# Side-chain recognition between a minibinder and a CesT family chaperone

The target is a CesT family type III secretion system chaperone from Paraburkholderia strydomiana.

Target sequence: MDIDYYRPLIEALCATVGLPDADHMLDKRLIKVEGFDIRLDHFNDDTGLHIVFELGAVAPERMLDMYRLMLEANVLVYAQDKAQLGVDRGTGNSVLLVRAELPELTGETLADLLAHYAKHGRYWQQNIFRATDGQYQAVVSDASVWIRA

Starting minibinder sequence: MFKGSGDFRARVIFMILILSRKHNFSSSDGLEALKLIKEASERGEDSEEDVKKVMRKFVEEKQ

Predicted complex (target, then binder):
Amino acid sequence: MDIDYYRPLIEALCATVGLPDADHMLDKRLIKVEGFDIRLDHFNDDTGLHIVFELGAVAPERMLDMYRLMLEANVLVYAQDKAQLGVDRGTGNSVLLVRAELPELTGETLADLLAHYAKHGRYWQQNIFRATDGQYQAVVSDASVWIRA
Amino acid sequence: MFKGSGDFRARVIFMILILSRKHNFSSSDGLEALKLIKEASERGEDSEEDVKKVMRKFVEEKQ
């Protein structure tokens, strides 16, 4: 690919959010937004930016149930947000994966996108994956109440 | 696309999923529910109360 969309975008992001060193971010391919770890992957022959939000591991005893939940949820997550839940084979962590097109992004729209999906991923992390059984059942009970009023 | 904060949108998805399991809705039913929520949002009806009303009506119509 003759046009480098990635470096100028990361420079613009850094300028937008006040980070001083785009070269460090380009080298590490990792940023932290609101305390949430985010990995950025770009392939030289693709205009796609793959943004990976690390949601953490699911306890082994819950894996079957939670992974099934993630598969069911993906139909809706894709339809609503063009994103998907998954598992990173190397770390075993659950992830939220988003693909964006580099030529369509600015530093400002990328910053907005990162903040938006960080909040989305944090919901899954805090209320579902890392929740105690009691916390999880409270979330399930809340969903049931939505239609009984 | 339904407008709302990322965490609210995730909560709506989870609610649809839990209700789908409880009421034995198909994936197509879940997608229909999202479509109805998006349509309400386009009319400016995108509060938590508005989403609850959409989902209550949706569940009632499927029974």
């Amino acid at each position: 690919m003759d046009i480098d969309y990635y470096r100028p975008l990361i420079e613009a992001l850094c300028a937008t959010v006040g980070l001083p060193d785009a070269d460090h971010m380009l080298d590490k391919r990792l940023i932290k937004v609101e305390g949430f770890d985010i990995r950025l992957d770009h392939f030289n022959d693709d205009t796609g930016l793959h943004i990976v939000f690390e949601l953490g591991a699911v306890a082994p005893e819950r894996m079957l149930d939670m992974y099934r939940l993630m598969l069911e949820a993906n139909v809706l997550v894709y339809a609503q947000d063009k994103a998907q839940l998954g598992v990173d084979r190397g770390t075993g962590n659950s992830v939220l994966l988003v693909r964006a097109e580099l030529p369509e992004l600015t530093g400002e729209t990328l910053a907005d996108l990162l903040a938006h999906y960080a909040k989305h991923g944090r919901y899954w992390q805090q209320n579902i994956f890392r929740a105690t059984d009691g916390q999880y059942q409270a979330v399930v009970s809340d969903a049931s109440v939505w239609i009984r009023a | 696309m339904f407008k709302g904060s990322g965490d609210f949108r995730a909560r709506v998805i989870f609610m649809i999923l839990i209700l789908s399991r409880k009421h034995n809705f198909s994936s197509s039913d879940g997608l229909e529910a999202l479509k109805l929520i998006k349509e309400a949002s386009e009319r400016g009806e995108d509060s938590e109360e508005d989403v609850k009303k959409v989902m209550r009506k949706f569940v009632e119509e499927k029974q």

All structures and binding outcomes described here come from prediction, and none has been measured.

## 1. L31I and L34F

With the starting design as the baseline, L31I and L34F leave predicted affinity about level. In the binder's second helix, L31 rests against target V75 and L76, and L34 against target L76 and Q80. The isoleucine keeps only L76, while the phenylalanine moves to target V77. One set of largely nonpolar contacts seems to replace another of similar worth, and the starting design stays.

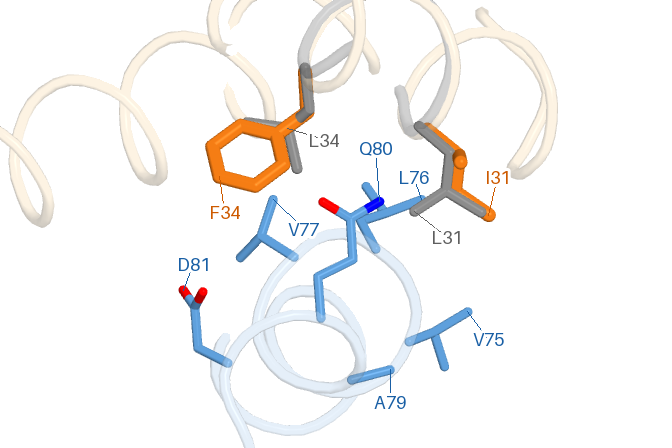
L31I and L34F, with old side chains in gray, new ones in orange, and target residues including V75, L76, V77 and Q80 in blue. The close-ups each come from a single predicted structure, whose polar contacts are dashed; the text goes by what most predictions agree on, which may be fewer bonds.

## 2. E48A and K52E

Within the binder, the E48A and K52E substitutions scarcely alter predicted affinity. Both positions lie in the third helix, against target W146. Alanine gives up that contact, whereas glutamate at 52 preserves it despite the reversed charge. The tryptophan probably meets the hydrocarbon stem that lysine and glutamate share. Neither substitution is kept.

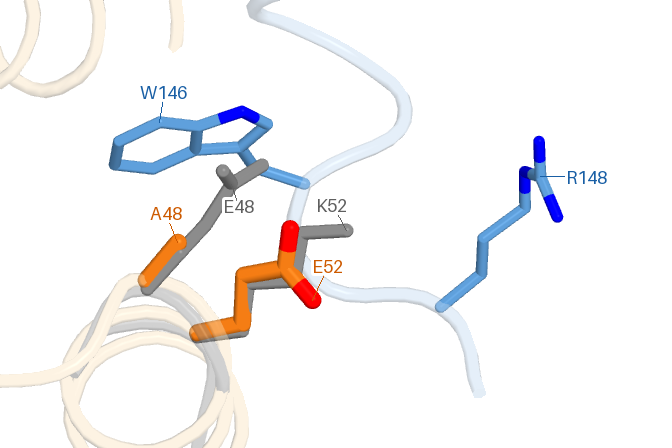
E48A and K52E beside target W146 and R148.

## 3. F2L and A10G

In this binder, F2L with A10G reduces predicted binding. Loop position 2 only grazes target Q80 with either side chain. In the first helix, binder A10 sits against target H120 and Y123, which glycine hardly reaches. Removing the methyl group may loosen both the packing and the helix, although F2L could share the blame. The pair is dropped.

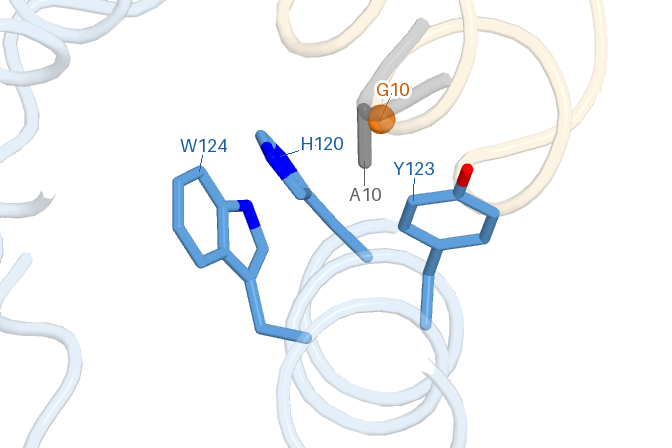
A10G beside target H120, Y123 and W124.

## 4. F2S and G6Y

With F2S and G6Y, the binder is expected to bind less tightly. Serine loses the loop's faint contact with target Q80. Tyrosine, replacing a first-helix glycine that made little contact, lies against target A115, H116 and K119. The added surface brings no net benefit, perhaps because the ring crowds the helix or because the phenylalanine is missed. Both substitutions are set aside.

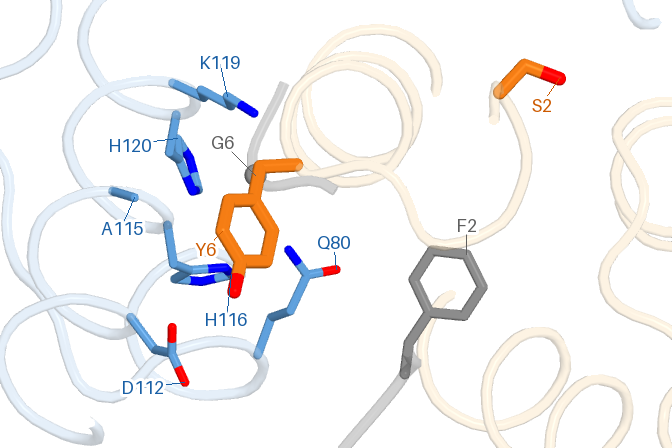
G6Y and F2S with target Q80, A115, H116, K119 and H120.

## 5. L34W and M55F

Against the best design so far, L34W and M55F keep computed affinity near baseline. The tryptophan trades target L76 and Q80 for V77, and the phenylalanine in the third helix reaches target W146. Meanwhile, binder I13 slips from target L76 and Q80 and picks up Y78. The larger rings appear to redistribute packing without improving it, and they are not retained.

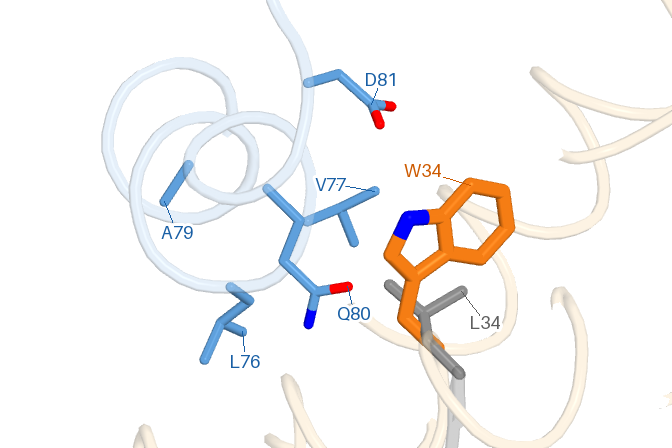
L34W near target L76, V77 and Q80.

## 6. M15N and K52W

The M15N and K52W substitutions make no clear difference to the binder's predicted affinity. Asparagine in the first helix meets target A143 and W146, as methionine does, and position 52 remains against W146. Binder L19 also comes to touch that ring. This patch seems to accept quite different side chains, and the design stays as it is.

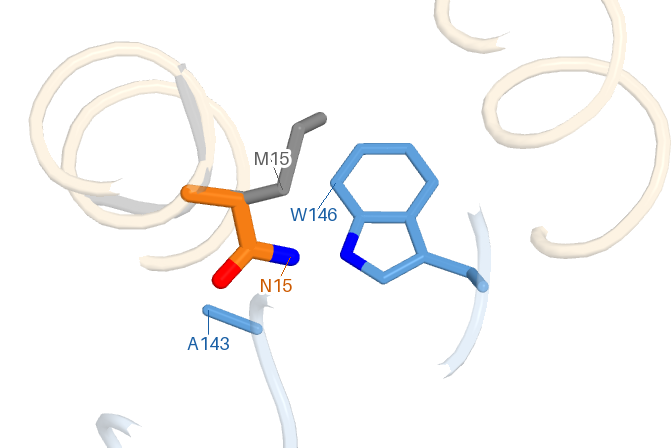
M15N beside target A143 and W146.

## 7. A10G and R21K

Together, A10G and R21K weaken modelled binding. Glycine again retreats from target H120 and Y123. Farther along the first helix, binder R21 forms a salt bridge with target E72 that the shorter lysine fails to maintain, so positive charge alone does not secure this pairing. Either loss could explain the result, and both substitutions are discarded.

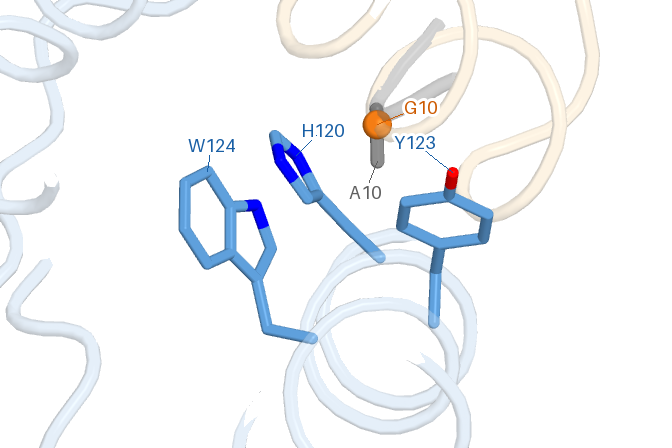
A10G with target H120, Y123 and W124 nearby.

## 8. F2L and G6A

Carrying F2L and G6A, the binder is expected to hold the target less tightly. Position 2 still only skims target Q80, while alanine adds packing against target H116, K119 and H120. Binder D7 parts from K119. As in step 4, glycine may allow a close approach that a side chain disturbs, but both steps also replace binder F2, so the cause remains open. The pair is not kept.

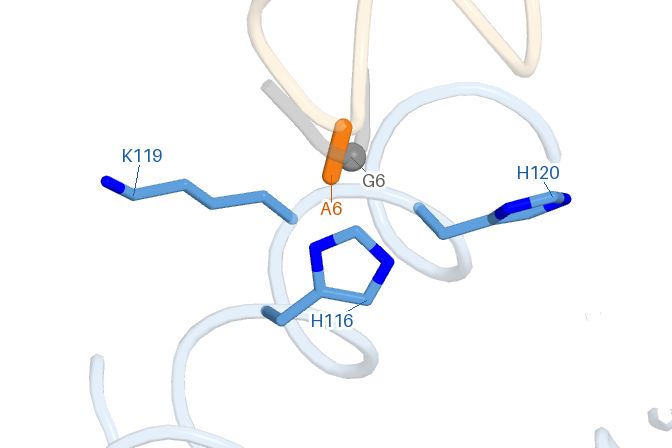
G6A beside target H116, K119 and H120.

## 9. F8Q and K22E

Relative to the best design so far, F8Q and K22E hold predicted affinity at roughly baseline. Both lie in the first helix. Glutamine loses the phenylalanine's contact with target W146. Glutamate removes a positive charge from the vicinity of target R148 and forms a hydrogen bond with target S144. A loss and a gain may cancel, or both may be minor. Neither goes forward.

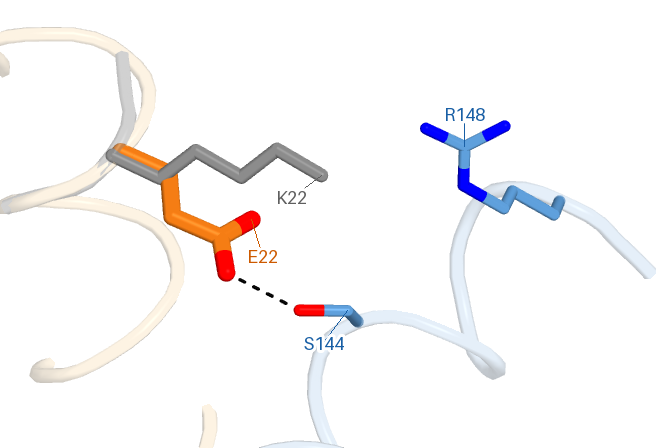
K22E near target S144 and R148.

## 10. M1Q and R11I

Within the binder, M1Q and R11I decrease computed affinity. The terminal methionine has only a glancing contact with target Q80 to lose. Binder R11, in the first helix, lies along target Y123 and W146 and forms a salt bridge with target D142. Isoleucine preserves the aromatic contacts but cannot pair with the carboxylate, which is the likelier source of the decline. The starting design stands.

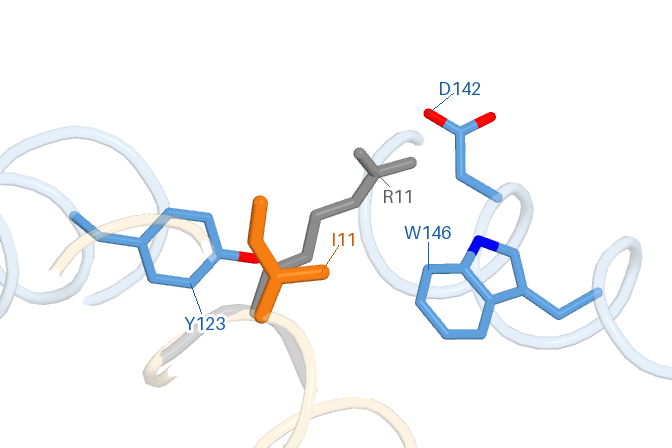
R11I among target Y123, D142 and W146.

## 11. I13E and G30A

In this binder, I13E with G30A boosts predicted binding. From the first helix, I13 touches target L76, V77 and Q80. Glutamate keeps the packing with L76 and V77 and adds hydrogen bonds to target Q80 and H120, suggesting that the site suits a carbon stem with a polar tip. Binder K38 also reaches Q80.

Position 30 stays at the fringe of target L76, though alanine may steady the second helix. The two contributions cannot be separated, and both substitutions enter the best design so far.

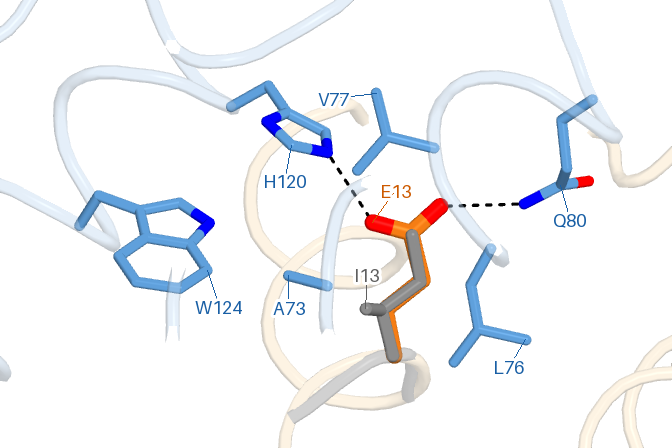
I13E among target L76, V77, Q80 and H120.

## 12. M1H and D7R

With M1H and D7R, the binder is expected to bind less tightly. The terminal histidine only brushes target D112. In the first helix, position 7 shifts from target K119 to Y123, and binder F14 loses contact with target L69. Placing arginine near a target lysine may be electrostatically unfavorable, although this step does not isolate that effect. Both substitutions are dropped.

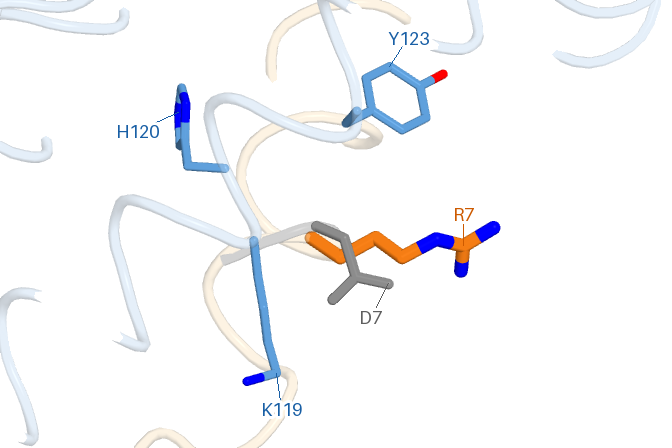
D7R beside target K119, H120 and Y123.

## 13. L17D and K52H

Compared with the best design so far, L17D and K52H lower predicted affinity sharply. The variant cannot be placed reliably on the target, so only the old contacts offer clues. Binder L17, in the first helix, nestles against target L69, E72 and A73. Aspartate would bury a charge there, next to another carboxylate. Since position 52 tolerates other replacements beside target W146, L17D is the more probable cause. The pair is rejected.

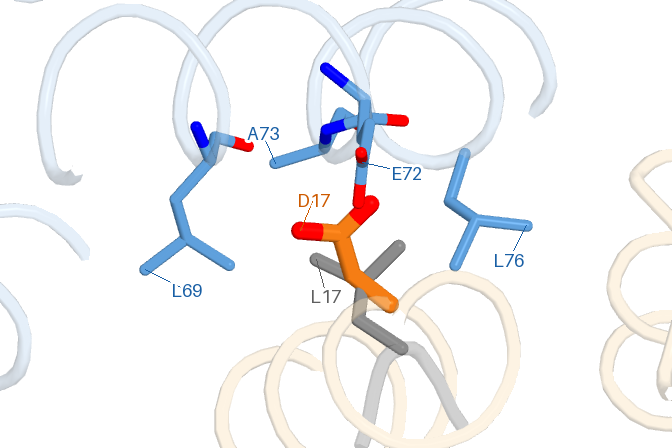
L17D, with the variant overlaid on the earlier design's pose, near target L69, E72, A73 and L76.

## 14. R9K and L17V

The R9K and L17V substitutions increase the binder's predicted affinity. In the first helix, lysine preserves arginine's salt bridge with target D81 and its contact with Q80, but exchanges hydrogen bonds to target H116 and Y117 for packing against H116. Valine keeps position 17 nonpolar and in touch with target E72 and A73. These contacts do not readily explain the gain. Both substitutions are carried forward.

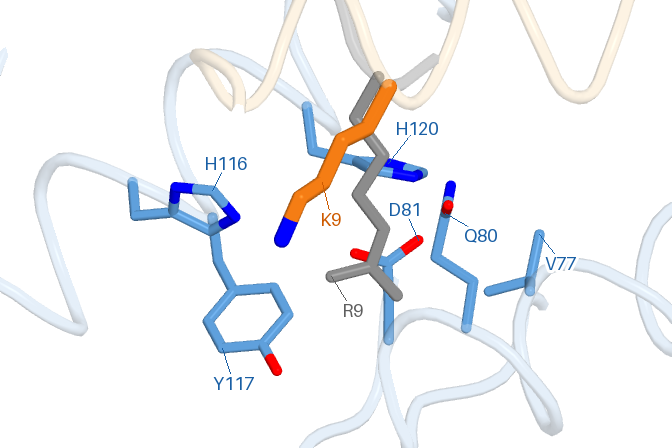
R9K among target Q80, D81, H116, Y117 and H120.

## 15. S27A and L34A

Here, S27A with L34A leaves modelled binding essentially unaltered. In the second helix, position 27 remains at the margin of target V75, while A34 keeps target Q80 and gives up L76. Binder E13 also loses its hydrogen bond to Q80 without evident cost. With steps 1 and 5, this suggests that side-chain size matters little at position 34. Neither substitution is adopted.

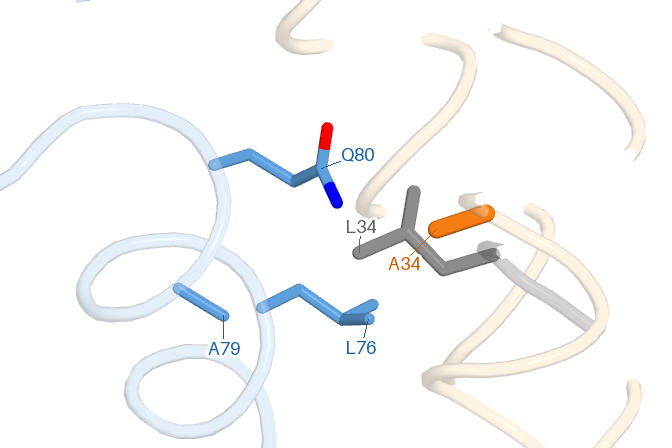
L34A beside target L76, A79 and Q80.

## 16. G4M and E13H

With G4M and E13H, the binder is expected to bind more tightly. Glutamate at 13 lies close to the like-charged target D81. Histidine packs against target L76, V77 and Q80 and still forms a hydrogen bond with Q80, plausibly supplying polarity without the repulsion.

Methionine in the loop hardly reaches target H116, but nearby binder F2 moves from target Q80 onto L113 and H116, so loop packing may also contribute. Both substitutions join the best design so far.

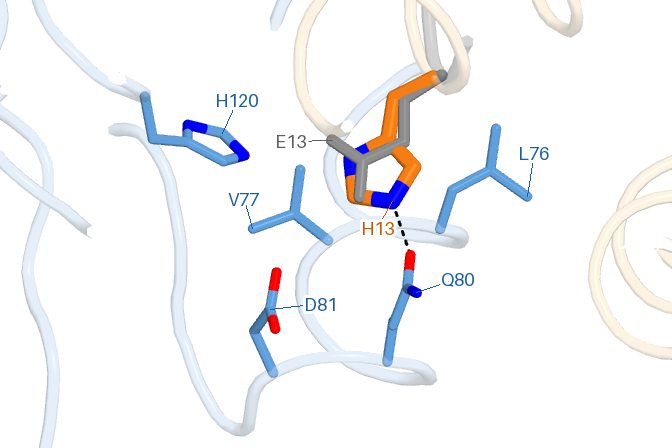
E13H among target L76, V77, Q80, D81 and H120.

## 17. M4F and S5D

With the best design so far as the baseline, M4F and S5D lower computed affinity. Both loop positions make only marginal contact with target H116 before and after, and the aspartate also grazes target K119. Binder F2, however, loses its hold on target L113 and H116. The penalty may therefore be indirect, arising from a change in loop shape. The pair is set aside.

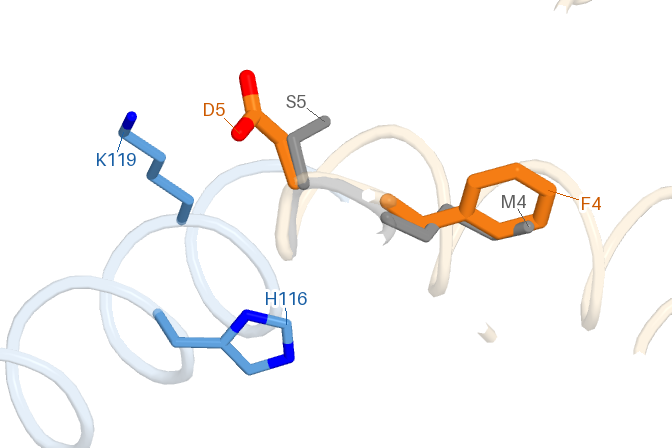
M4F and S5D near target H116 and K119.

## 18. D7E and K38Q

Within the binder, D7E and K38Q do not appreciably alter predicted affinity. Glutamine in the second helix touches target Q80, as lysine does. Glutamate at 7 moves from target K119 to Y123, as arginine does in step 12, which suggests that charge matters more here than the K119 contact itself. Neither substitution is kept.

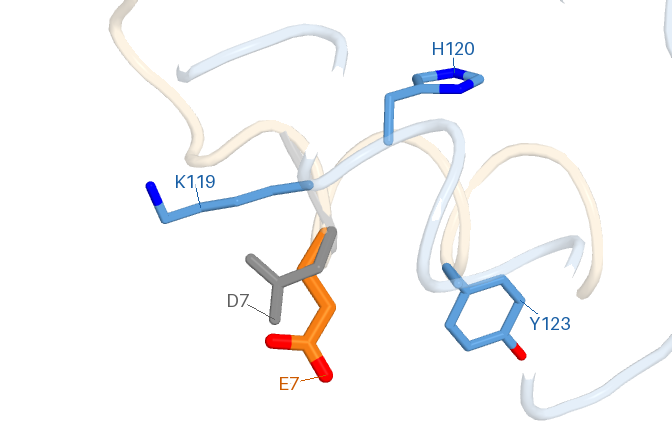
D7E beside target K119, H120 and Y123.

## The resulting design

The best design overall comes from step 16. It carries G4M, R9K, I13H, L17V and G30A, has a confidently modelled interface, and is predicted to bind far better than the starting design.

Final sequence: MFKMSGDFKARVHFMIVILSRKHNFSSSDALEALKLIKEASERGEDSEEDVKKVMRKFVEEKQ

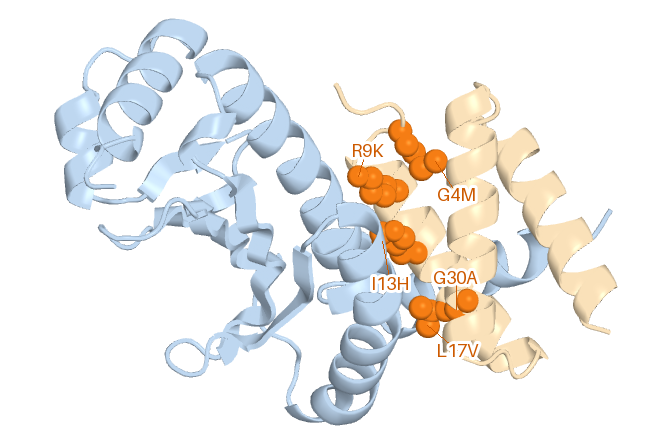
The whole final complex, with the target in pale blue, the binder in pale orange and side chains that differ from the start as orange spheres.

## What this target wants from a binder

The predictions favor an interface carried by the binder's first helix, with a nonpolar center. Binder F14, never varied here, lies among target L69, Y123, I128, Y136, V139 and V140, supported by binder I16 and I18. Position 17 suits a compact hydrophobic residue such as valine. Position 13 does best with histidine, which can both pack and form hydrogen bonds without bringing a negative charge near target D81.

Around this center, the favored designs pair binder K9, R11 and R21 with target D81, D142 and E72, respectively. They keep binder G6 and A10 where the helix passes target H116, H120 and Y123, and a loop that lets binder F2 settle against target L113 and H116. Binder positions 31, 34, 48 and 52 appear permissive, and extra aromatic bulk at 34 or 52 brings no predicted gain.

The predictions most strongly disfavor the variant with an acid at position 17. They also argue against breaking the salt bridges, placing a positive charge at 7, enlarging 6, reducing 10 to glycine or displacing binder F2. Because every step changes two residues, each of these single-position preferences remains an inference.